Design review: a minibinder against a Pocillopora Apple domain-containing protein

A proline in the first turn of a short helix marked the binding site on this Apple domain-containing protein from the coral Pocillopora. Leucine, methionine and valine followed it along the helix, with charged residues at either end and an open strand edge nearby. The binder was a 93-residue miniprotein. All structures and verdicts on binding here came from prediction, and none from experiment.

Target sequence: MRDHRMTLHPVIILFMLVFIANPSDQSCGQSKSSEMHFVLKGHAYNSSQVADYPSCLMTCVRETNCVSCNFNFMTRICDLNSKTKATEPGSFKAQDYSVYTEMLK

Starting binder: QNEDYKNVVIILKGSKIKYYNLKEDEKAIEKIPGLTDKQKELVKKAVKKIKKRIKENPNKKLYYLISLEDNKATIYEKGDKDDKDNKIKPFEV

Folding the sequences together gives this model.
Amino acid sequence: MRDHRMTLHPVIILFMLVFIANPSDQSCGQSKSSEMHFVLKGHAYNSSQVADYPSCLMTCVRETNCVSCNFNFMTRICDLNSKTKATEPGSFKAQDYSVYTEMLK
Amino acid sequence: QNEDYKNVVIILKGSKIKYYNLKEDEKAIEKIPGLTDKQKELVKKAVKKIKKRIKENPNKKLYYLISLEDNKATIYEKGDKDDKDNKIKPFEV
């Protein structure tokens, strides 16, 4: 019972330290999964039809104000969002045929 | 640093987005997790084409994404909003 790390297993501590140490450093060389079947509602400053999902990503990455985007595979509508799931969690909604992607900046 | 992001290419595979810095040695591509050997070869070819296009257009701000499929890579190229030709131009590797 004398394990000073009893509530924080060494592996858990390493994960927490890695998260704390690296969140801002992940803009180069890190990877992130898009979130299928979700959108950020109500924060798109631009919505337009584009050819495909990569085109939506390219449109967002070019624009300084675009911090996340929604893409609908059925309509090909690309929403350029000024907010993220992290800053507007109440606006993050399930939606069929859609993918939410956050830019790493 | 916005200028540092000019040298960054987005690598898209399925639902995963990875960033590659064009200033890095091409050998760094071997270390990208989750890519097959074929996909690593396609990324290397794509990066060579991208570097050539940047050299051919030294006064333009060009942005790049590499979209990976099982046996195919597509380069997406886009100019700056101030460029008169700012359409997205996909081409296969």
């Amino acid at each position: 019972m004398r394990d000073h790390r009893m509530t924080l297993h060494p592996v858990i501590i390493l994960f927490m330290l890695v998260f704390i140490a690296n969140p801002s450093d992940q803009s180069c060389g890190q990877s992130k999964s898009s979130e299928m079947h979700f959108v950020l509602k109500g924060h798109a400053y631009n919505s337009s039809q584009v050819a495909d999902y990569p085109s939506c990503l390219m449109t967002c990455v070019r624009e300084t104000n675009c911090v996340s985007c929604n893409f609908n595979f059925m309509t090909r509508i690309c929403d350029l969002n000024s907010k993220t799931k992290a800053t507007e969690p109440g606006s993050f909604k399930a939606q069929d045929y859609s993918v939410y992607t956050e830019m790493l900046k | 640093q916005n200028e540092d992001y000019k040298n960054v290419v987005i690598i898209l595979k399925g639902s995963k987005i990875k960033y590659y810095n064009l200033k890095e040695d091409e050998k760094a591509i071997e270390k990208i997790p989750g890519l097959t050997d074929k996909q690593k070869e396609l990324v290397k070819k794509a990066v060579k084409k991208i570097k050539k296009r940047i050299k051919e257009n030294p006064n333009k701000k060009l942005y790049y994404l590499i979209s990976l499929e099982d046996n195919k890579a597509t380069i997406y190229e886009k100019g700056d909003k101030d460029d008169k030709d700012n359409k997205i131009k996909p081409f296969e590797v």

In the starting model, the binder's sheet lay over the helix, with binder Leu12 and Leu65 against its nonpolar face and binder Tyr76 hydrogen-bonded to target Asp52. Binder Ser15 and Ile17 paired backbone to backbone with target Ser34 and Lys32. Each candidate carried one or two swaps in the binder and was compared with the reference, the best design up to that point.

Candidate 1. Lys18Arg and Ser67Phe together made the binder more likely to bind, by the model. In the binder's second strand, Arg18 lay against target Ser31 as the lysine had. In the third, Ser67 had only grazed target Pro54, whereas Phe67 rested on it. Aromatic rings stack well on proline, which makes this the more plausible source of the gain, although the swaps were not separated and binder Asp80 also gained a salt bridge to target Arg62. Both swaps entered the reference.

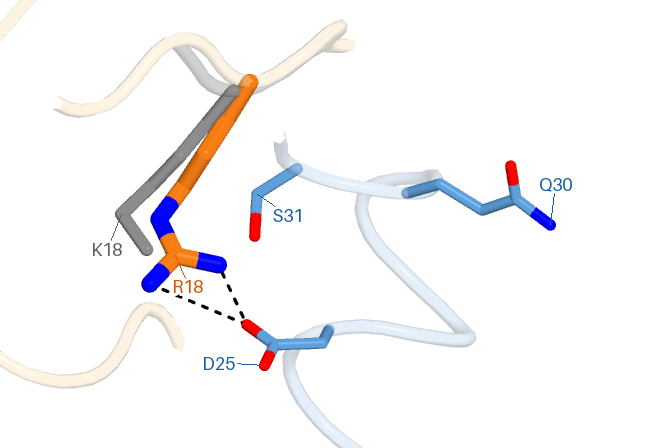
Lys18Arg near target Asp25, Gln30 and Ser31, with the old binder laid onto the new pose, the old side chain in gray, the new in orange and target residues in blue. In every panel, a dashed line is a polar contact in that particular model; the text counts only contacts that most of the models share.

Candidate 2. With Phe67Gly, the model judged binding less likely. Glycine left nothing to cover target Pro54, and binder Tyr76 on the neighboring strand lost its hold on target Asp52. This suggested that the phenyl ring helped to seat that end of the interface, though glycine may also have loosened the strand. Phe67 stayed.

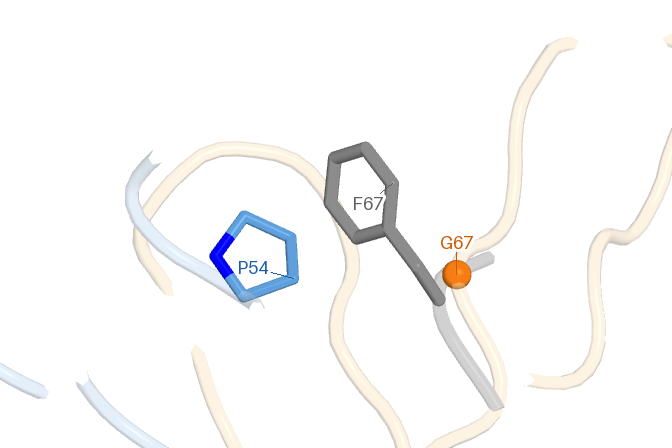
Phe67Gly beside target Pro54.

Candidate 3. Ile17Leu left the predicted likelihood of binding about the same. Both residues paired with the backbone of target Lys32 and set their side chains against target Leu57 and Thr101. The two isomers appeared to do the same job in this setting, and the reference kept isoleucine.

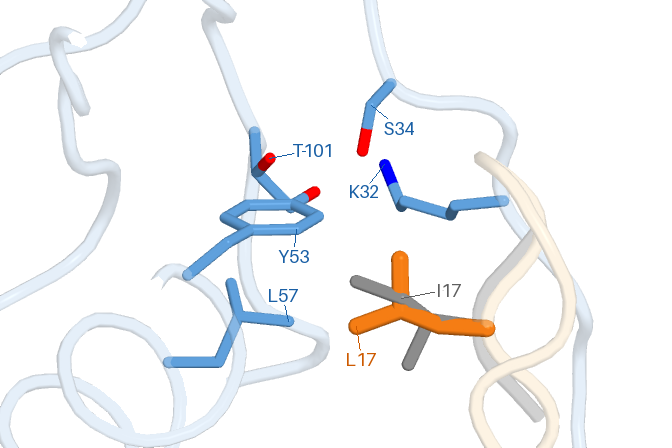
Ile17Leu among target Lys32, Ser34, Tyr53, Leu57 and Thr101.

Candidate 4. Lys78Val gave a design that the model found more likely to bind. The lysine, in the binder's fourth strand, had placed a positive charge close to target Arg62. Valine kept contact with that arginine, removed the like charge and also met target Met58. The adjoining binder loop changed its contacts: Asn86 gained a backbone hydrogen bond to target Arg62, while Gly79 and Asp80 lost their bonds to it. Less repulsion and more nonpolar contact probably outweighed those losses. Val78 was carried forward.

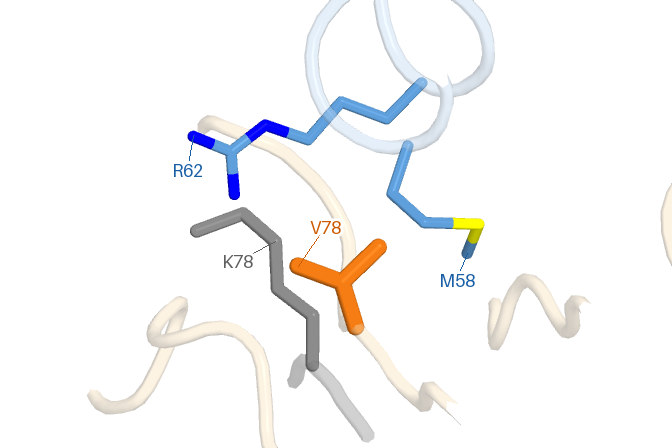
Lys78Val next to target Met58 and Arg62.

Candidate 5. Leu12Val with Ile17Thr was far less likely to bind, by the model, which could no longer place the binder reliably. Leu12, in the binder's first strand, had spanned target Tyr53, Pro54 and Leu57, and Ile17 had lain against target Thr101. Both replacements were shorter, and threonine added a hydroxyl. A loss of nonpolar bulk was a reasonable explanation, but neither swap could be blamed alone. Both were dropped.

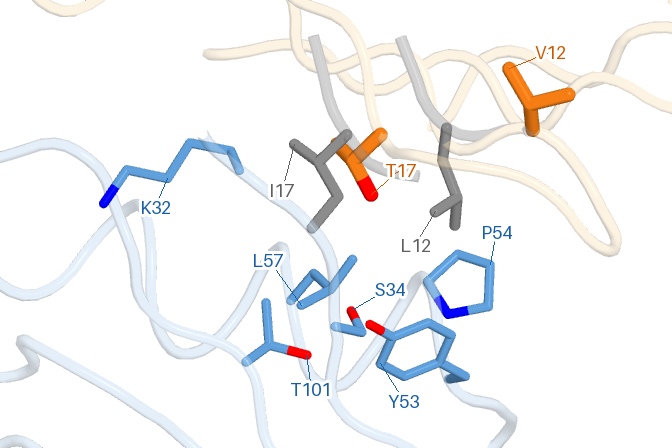
Leu12Val and Ile17Thr laid onto the earlier pose, near target Lys32, Ser34, Tyr53, Pro54, Leu57 and Thr101.

Candidate 6. Ser15Gly lowered the modelled chance of binding. This binder loop residue kept its backbone hydrogen bonds to target Ser34, so its contacts did not explain the result. The binder did shift on the target, perhaps because glycine made the loop leading into the paired strand more flexible. Serine was retained.

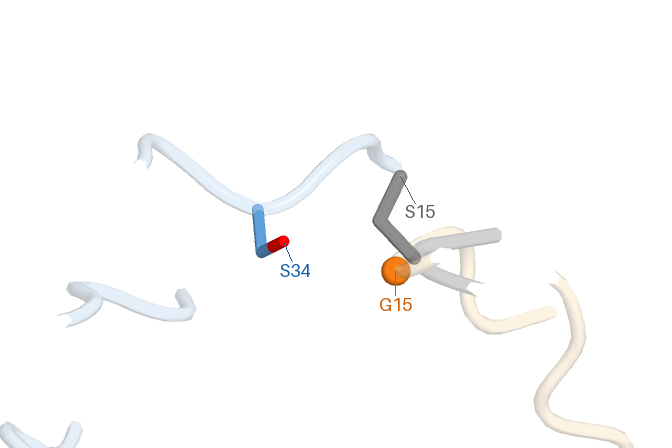
Ser15Gly beside target Ser34.

Candidate 7. Ile17Leu, now in a binder carrying Val78, made binding far more likely in the model. In this reference, the side chain of Ile17 touched target Thr101 but no longer Leu57. Leucine kept the backbone pairing with target Lys32 and reached target Leu57, Thr101 and Met103. It branches farther from the backbone than isoleucine, which may have let it fill the space between the target's helix and sheet. The same swap had been neutral in candidate 3, so its value seemed to depend on how the rest of the binder sat. Leu17 joined the reference.

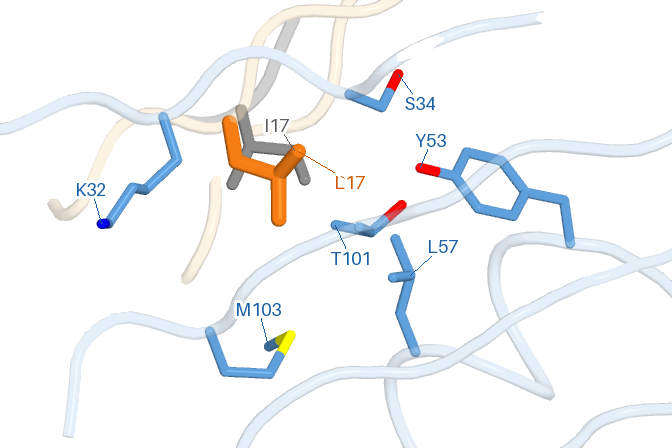
Ile17Leu among target Lys32, Ser34, Tyr53, Leu57, Thr101 and Met103.

Candidate 8. Tyr63Arg and Pro90Lys raised the predicted likelihood of binding. Tyr63, in the binder's third strand, had leaned on target Val61 and Arg62. Arginine kept the Val61 contact and added a hydrogen bond to that residue's backbone, a good fit for the end of a helix, where carbonyls lack partners. Pro90 had made no lasting contact, whereas Lys90, in the fifth strand, formed a salt bridge with target Asp52. The pair thus added a polar link at each end of the helix. Their separate shares were unknown, and both were kept.

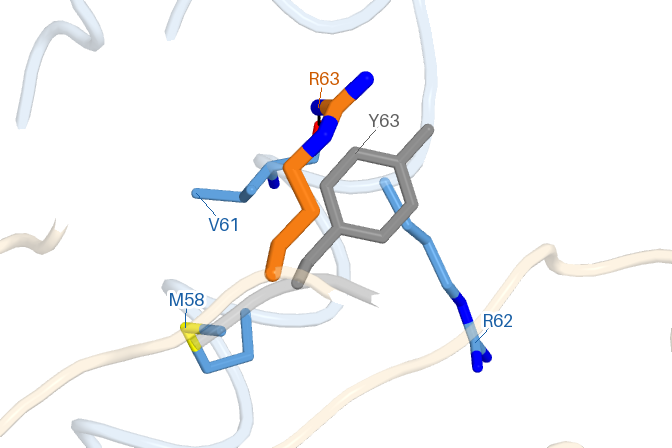
Tyr63Arg near target Met58, Val61 and Arg62.

Candidate 9. Leu12Ile and Phe67Met produced a binder that was less likely to bind, by the model. Ile12 still touched target Leu57 but lost the leucine's contacts with target Tyr53 and Pro54. Met67 still met Pro54, though with a flexible chain in place of a flat ring. Either swap could have thinned the cover over the proline, suggesting that shape mattered as well as nonpolar character. Neither was adopted.

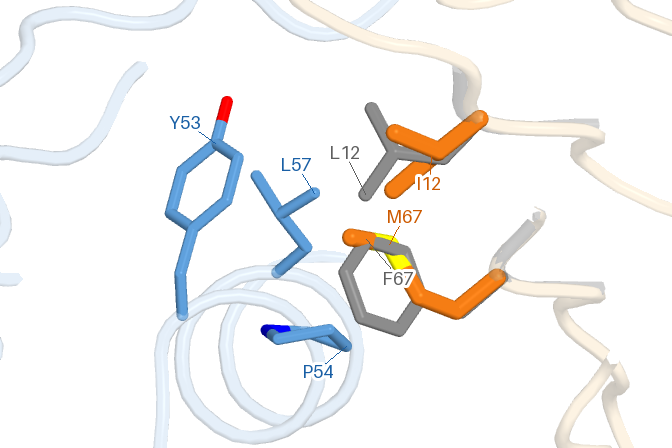
Leu12Ile and Phe67Met against target Tyr53, Pro54 and Leu57.

Candidate 10. After Asn86Tyr and Ile88Tyr, the model rated binding far less likely. Both positions lay in the binder loop following the fourth strand. Tyr86 lost the backbone hydrogen bond to target Arg62, and Tyr88 only brushed target Ser55 and Met58, where isoleucine had sat against Ser55. Farther away, binder Lys16 lost its hydrogen bond to target Ser33, and binder Leu17 lost contact with target Met103. One or both rings may have been too bulky for the loop to settle against the helix. The reference was unchanged.

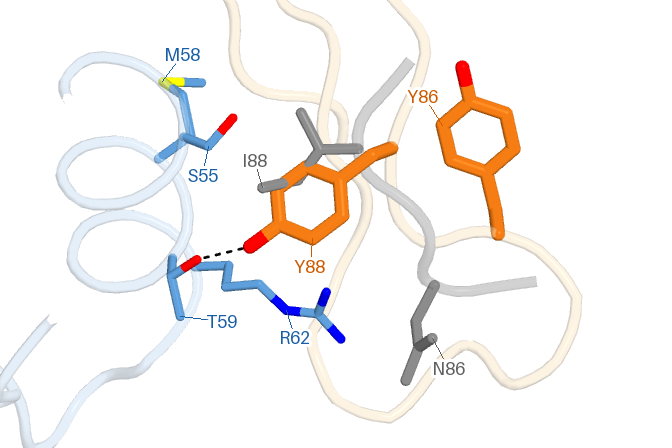
Asn86Tyr and Ile88Tyr near target Ser55, Met58, Thr59 and Arg62, with the old binder laid onto the new pose.

Candidate 11. Arg63Asn with Tyr76Phe sharply reduced the modelled likelihood of binding. The shorter Asn63 still touched target Val61 but made no hydrogen bond to its backbone. Phe76 stayed against target Asp52 and Pro54, but had no hydroxyl to offer the aspartate and lost contact with target Ser55. The binder also moved, and a new salt bridge from binder Arg18 to target Asp25 did not rescue it. Losing hydrogen bonds at both ends of the helix was the likely cause, though their individual costs were unresolved. Both swaps were discarded.

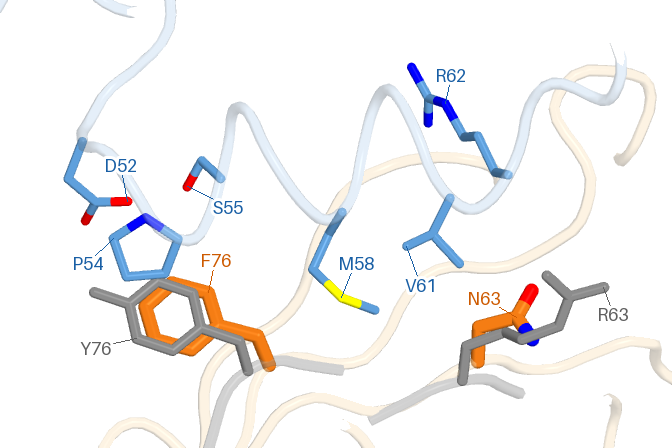
Arg63Asn and Tyr76Phe along target Asp52, Pro54, Ser55, Met58, Val61 and Arg62.

Candidate 12. Arg18Asn was about as likely to bind as the reference, by the model. Either side chain only skimmed target Gln30 and Ser31, so neither length nor charge seemed important here. That indirectly supported Phe67 as the more useful swap in candidate 1. Arg18 remained.

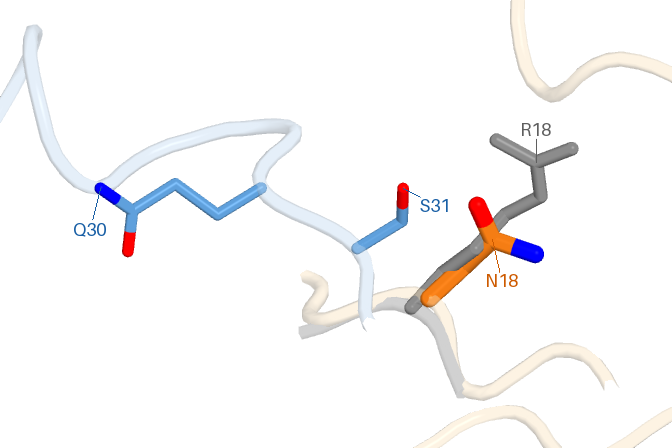
Arg18Asn beside target Gln30 and Ser31.

Candidate 13. Leu65Val left the design far less likely to bind, and the model found no dependable placement for it. Leu65, in the binder's third strand, had pressed against target Leu57 and Met58 in the middle of the helix. Valine is also nonpolar and suits a strand, but it is one carbon shorter and probably could not fill that space. Leucine stayed.

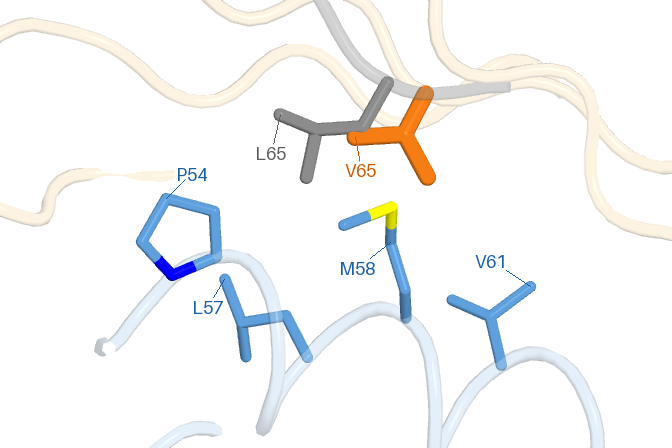
Leu65Val facing target Pro54, Leu57, Met58 and Val61.

Candidate 14. For Val78Tyr with Ile88Tyr, predicted binding became far less likely, and the arrangement of the complex was uncertain. Val78 had fitted against target Met58 and Arg62, and Ile88 against target Ser55. Large rings may have crowded this flank of the helix. Tyr88 had also appeared in candidate 10, which cast suspicion on it, but it was never tried alone. Neither swap was kept.

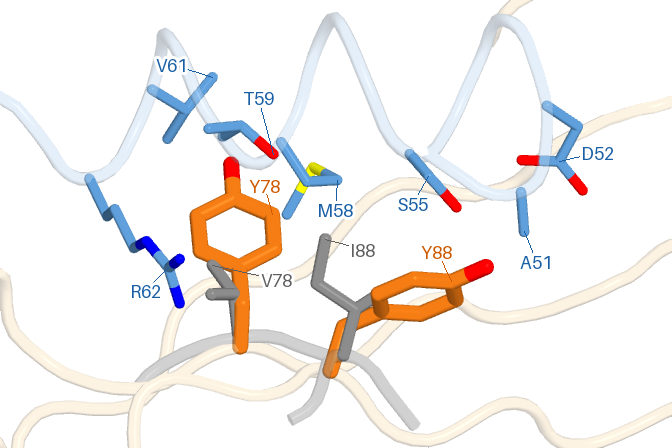
Val78Tyr and Ile88Tyr laid onto the earlier pose, near target Asp52, Ser55, Met58, Thr59 and Arg62.

Candidate 15. Tyr20Leu and Tyr76Lys made binding far less likely in the model, with no trustworthy docked structure. Binder Tyr20, in the second strand, had made no consistent target contact, although it might have supported the fold. Binder Tyr76 had hydrogen-bonded to target Asp52 while lying over Pro54 and Ser55. Lysine could in principle pair with the aspartate, but it lacks the ring and would add a positive charge near binder Lys90. Position 76 was therefore the stronger suspect, without being isolated. The reference kept both tyrosines.

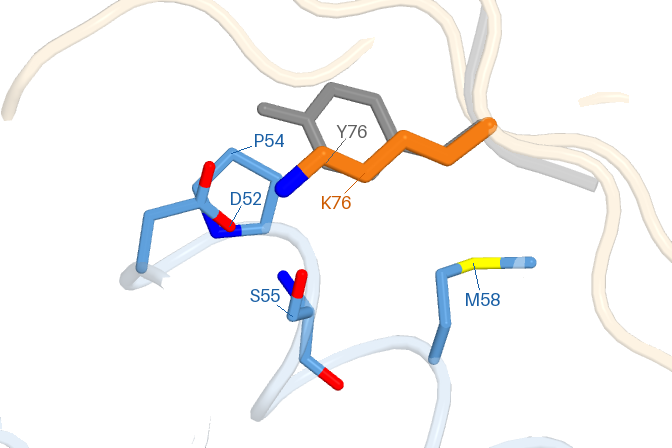
Tyr76Lys laid onto the earlier pose, near target Asp52, Pro54, Ser55 and Met58.

Candidate 16. With Leu65Arg, the modelled chance of binding fell steeply, and the binder again had no reliable position. Arginine would have put a long, charged side chain against target Leu57 and Met58, with no acidic partner in that patch. Since the smaller valine had also fared badly, the position appeared to need both leucine's size and its nonpolar character. The swap was rejected.

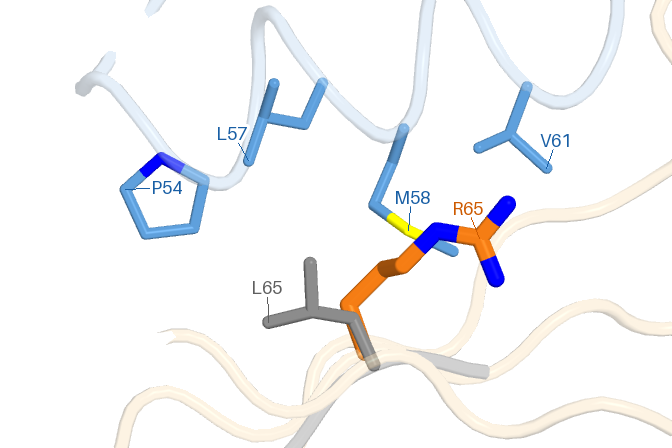
Leu65Arg laid onto the earlier pose, facing target Pro54, Leu57, Met58 and Val61.

The best design overall was candidate 8, which carried Ile17Leu, Lys18Arg, Tyr63Arg, Ser67Phe, Lys78Val and Pro90Lys. By the model, it was far more likely to bind than the starting design, and its interface was predicted with confidence.

Final binder: QNEDYKNVVIILKGSKLRYYNLKEDEKAIEKIPGLTDKQKELVKKAVKKIKKRIKENPNKKLRYLIFLEDNKATIYEVGDKDDKDNKIKKFEV

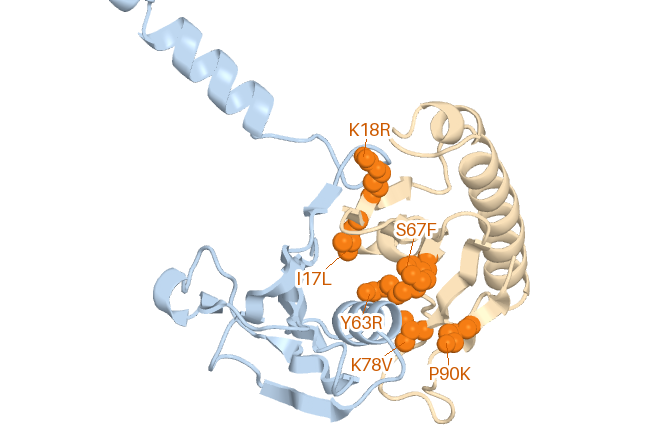
The whole final complex, with the target in pale blue, the binder in pale orange and the side chains that differ from the start as orange spheres.

The predictions favored a closely fitted nonpolar cover for the target's helix: binder Leu65 on Leu57 and Met58, binder Leu12 on Tyr53, Pro54 and Leu57, and binder Phe67 on Pro54. On the helix's flank they favored compact side chains, with binder Val78 against Met58 and Arg62 and binder Ile88 against Ser55. The preferred design also had polar partners at both ends, with binder Tyr76 and Lys90 meeting target Asp52 and binder Arg63 bonding to the backbone of target Val61. Along the target's strand edge, it paired binder Ser15, Leu17 and Tyr19 with Ser34, Lys32 and Gln30, while the Leu17 side chain reached target Thr101 and Met103. Binder position 18 tolerated a smaller, uncharged residue.

The model disfavored a shorter or charged residue at binder position 65, glycine at 15 or 67, and lysine at 78 beside target Arg62. Paired swaps gave less specific warnings against replacing Leu12 or Tyr76, shortening Arg63, and putting bulky rings at 78, 86 or 88.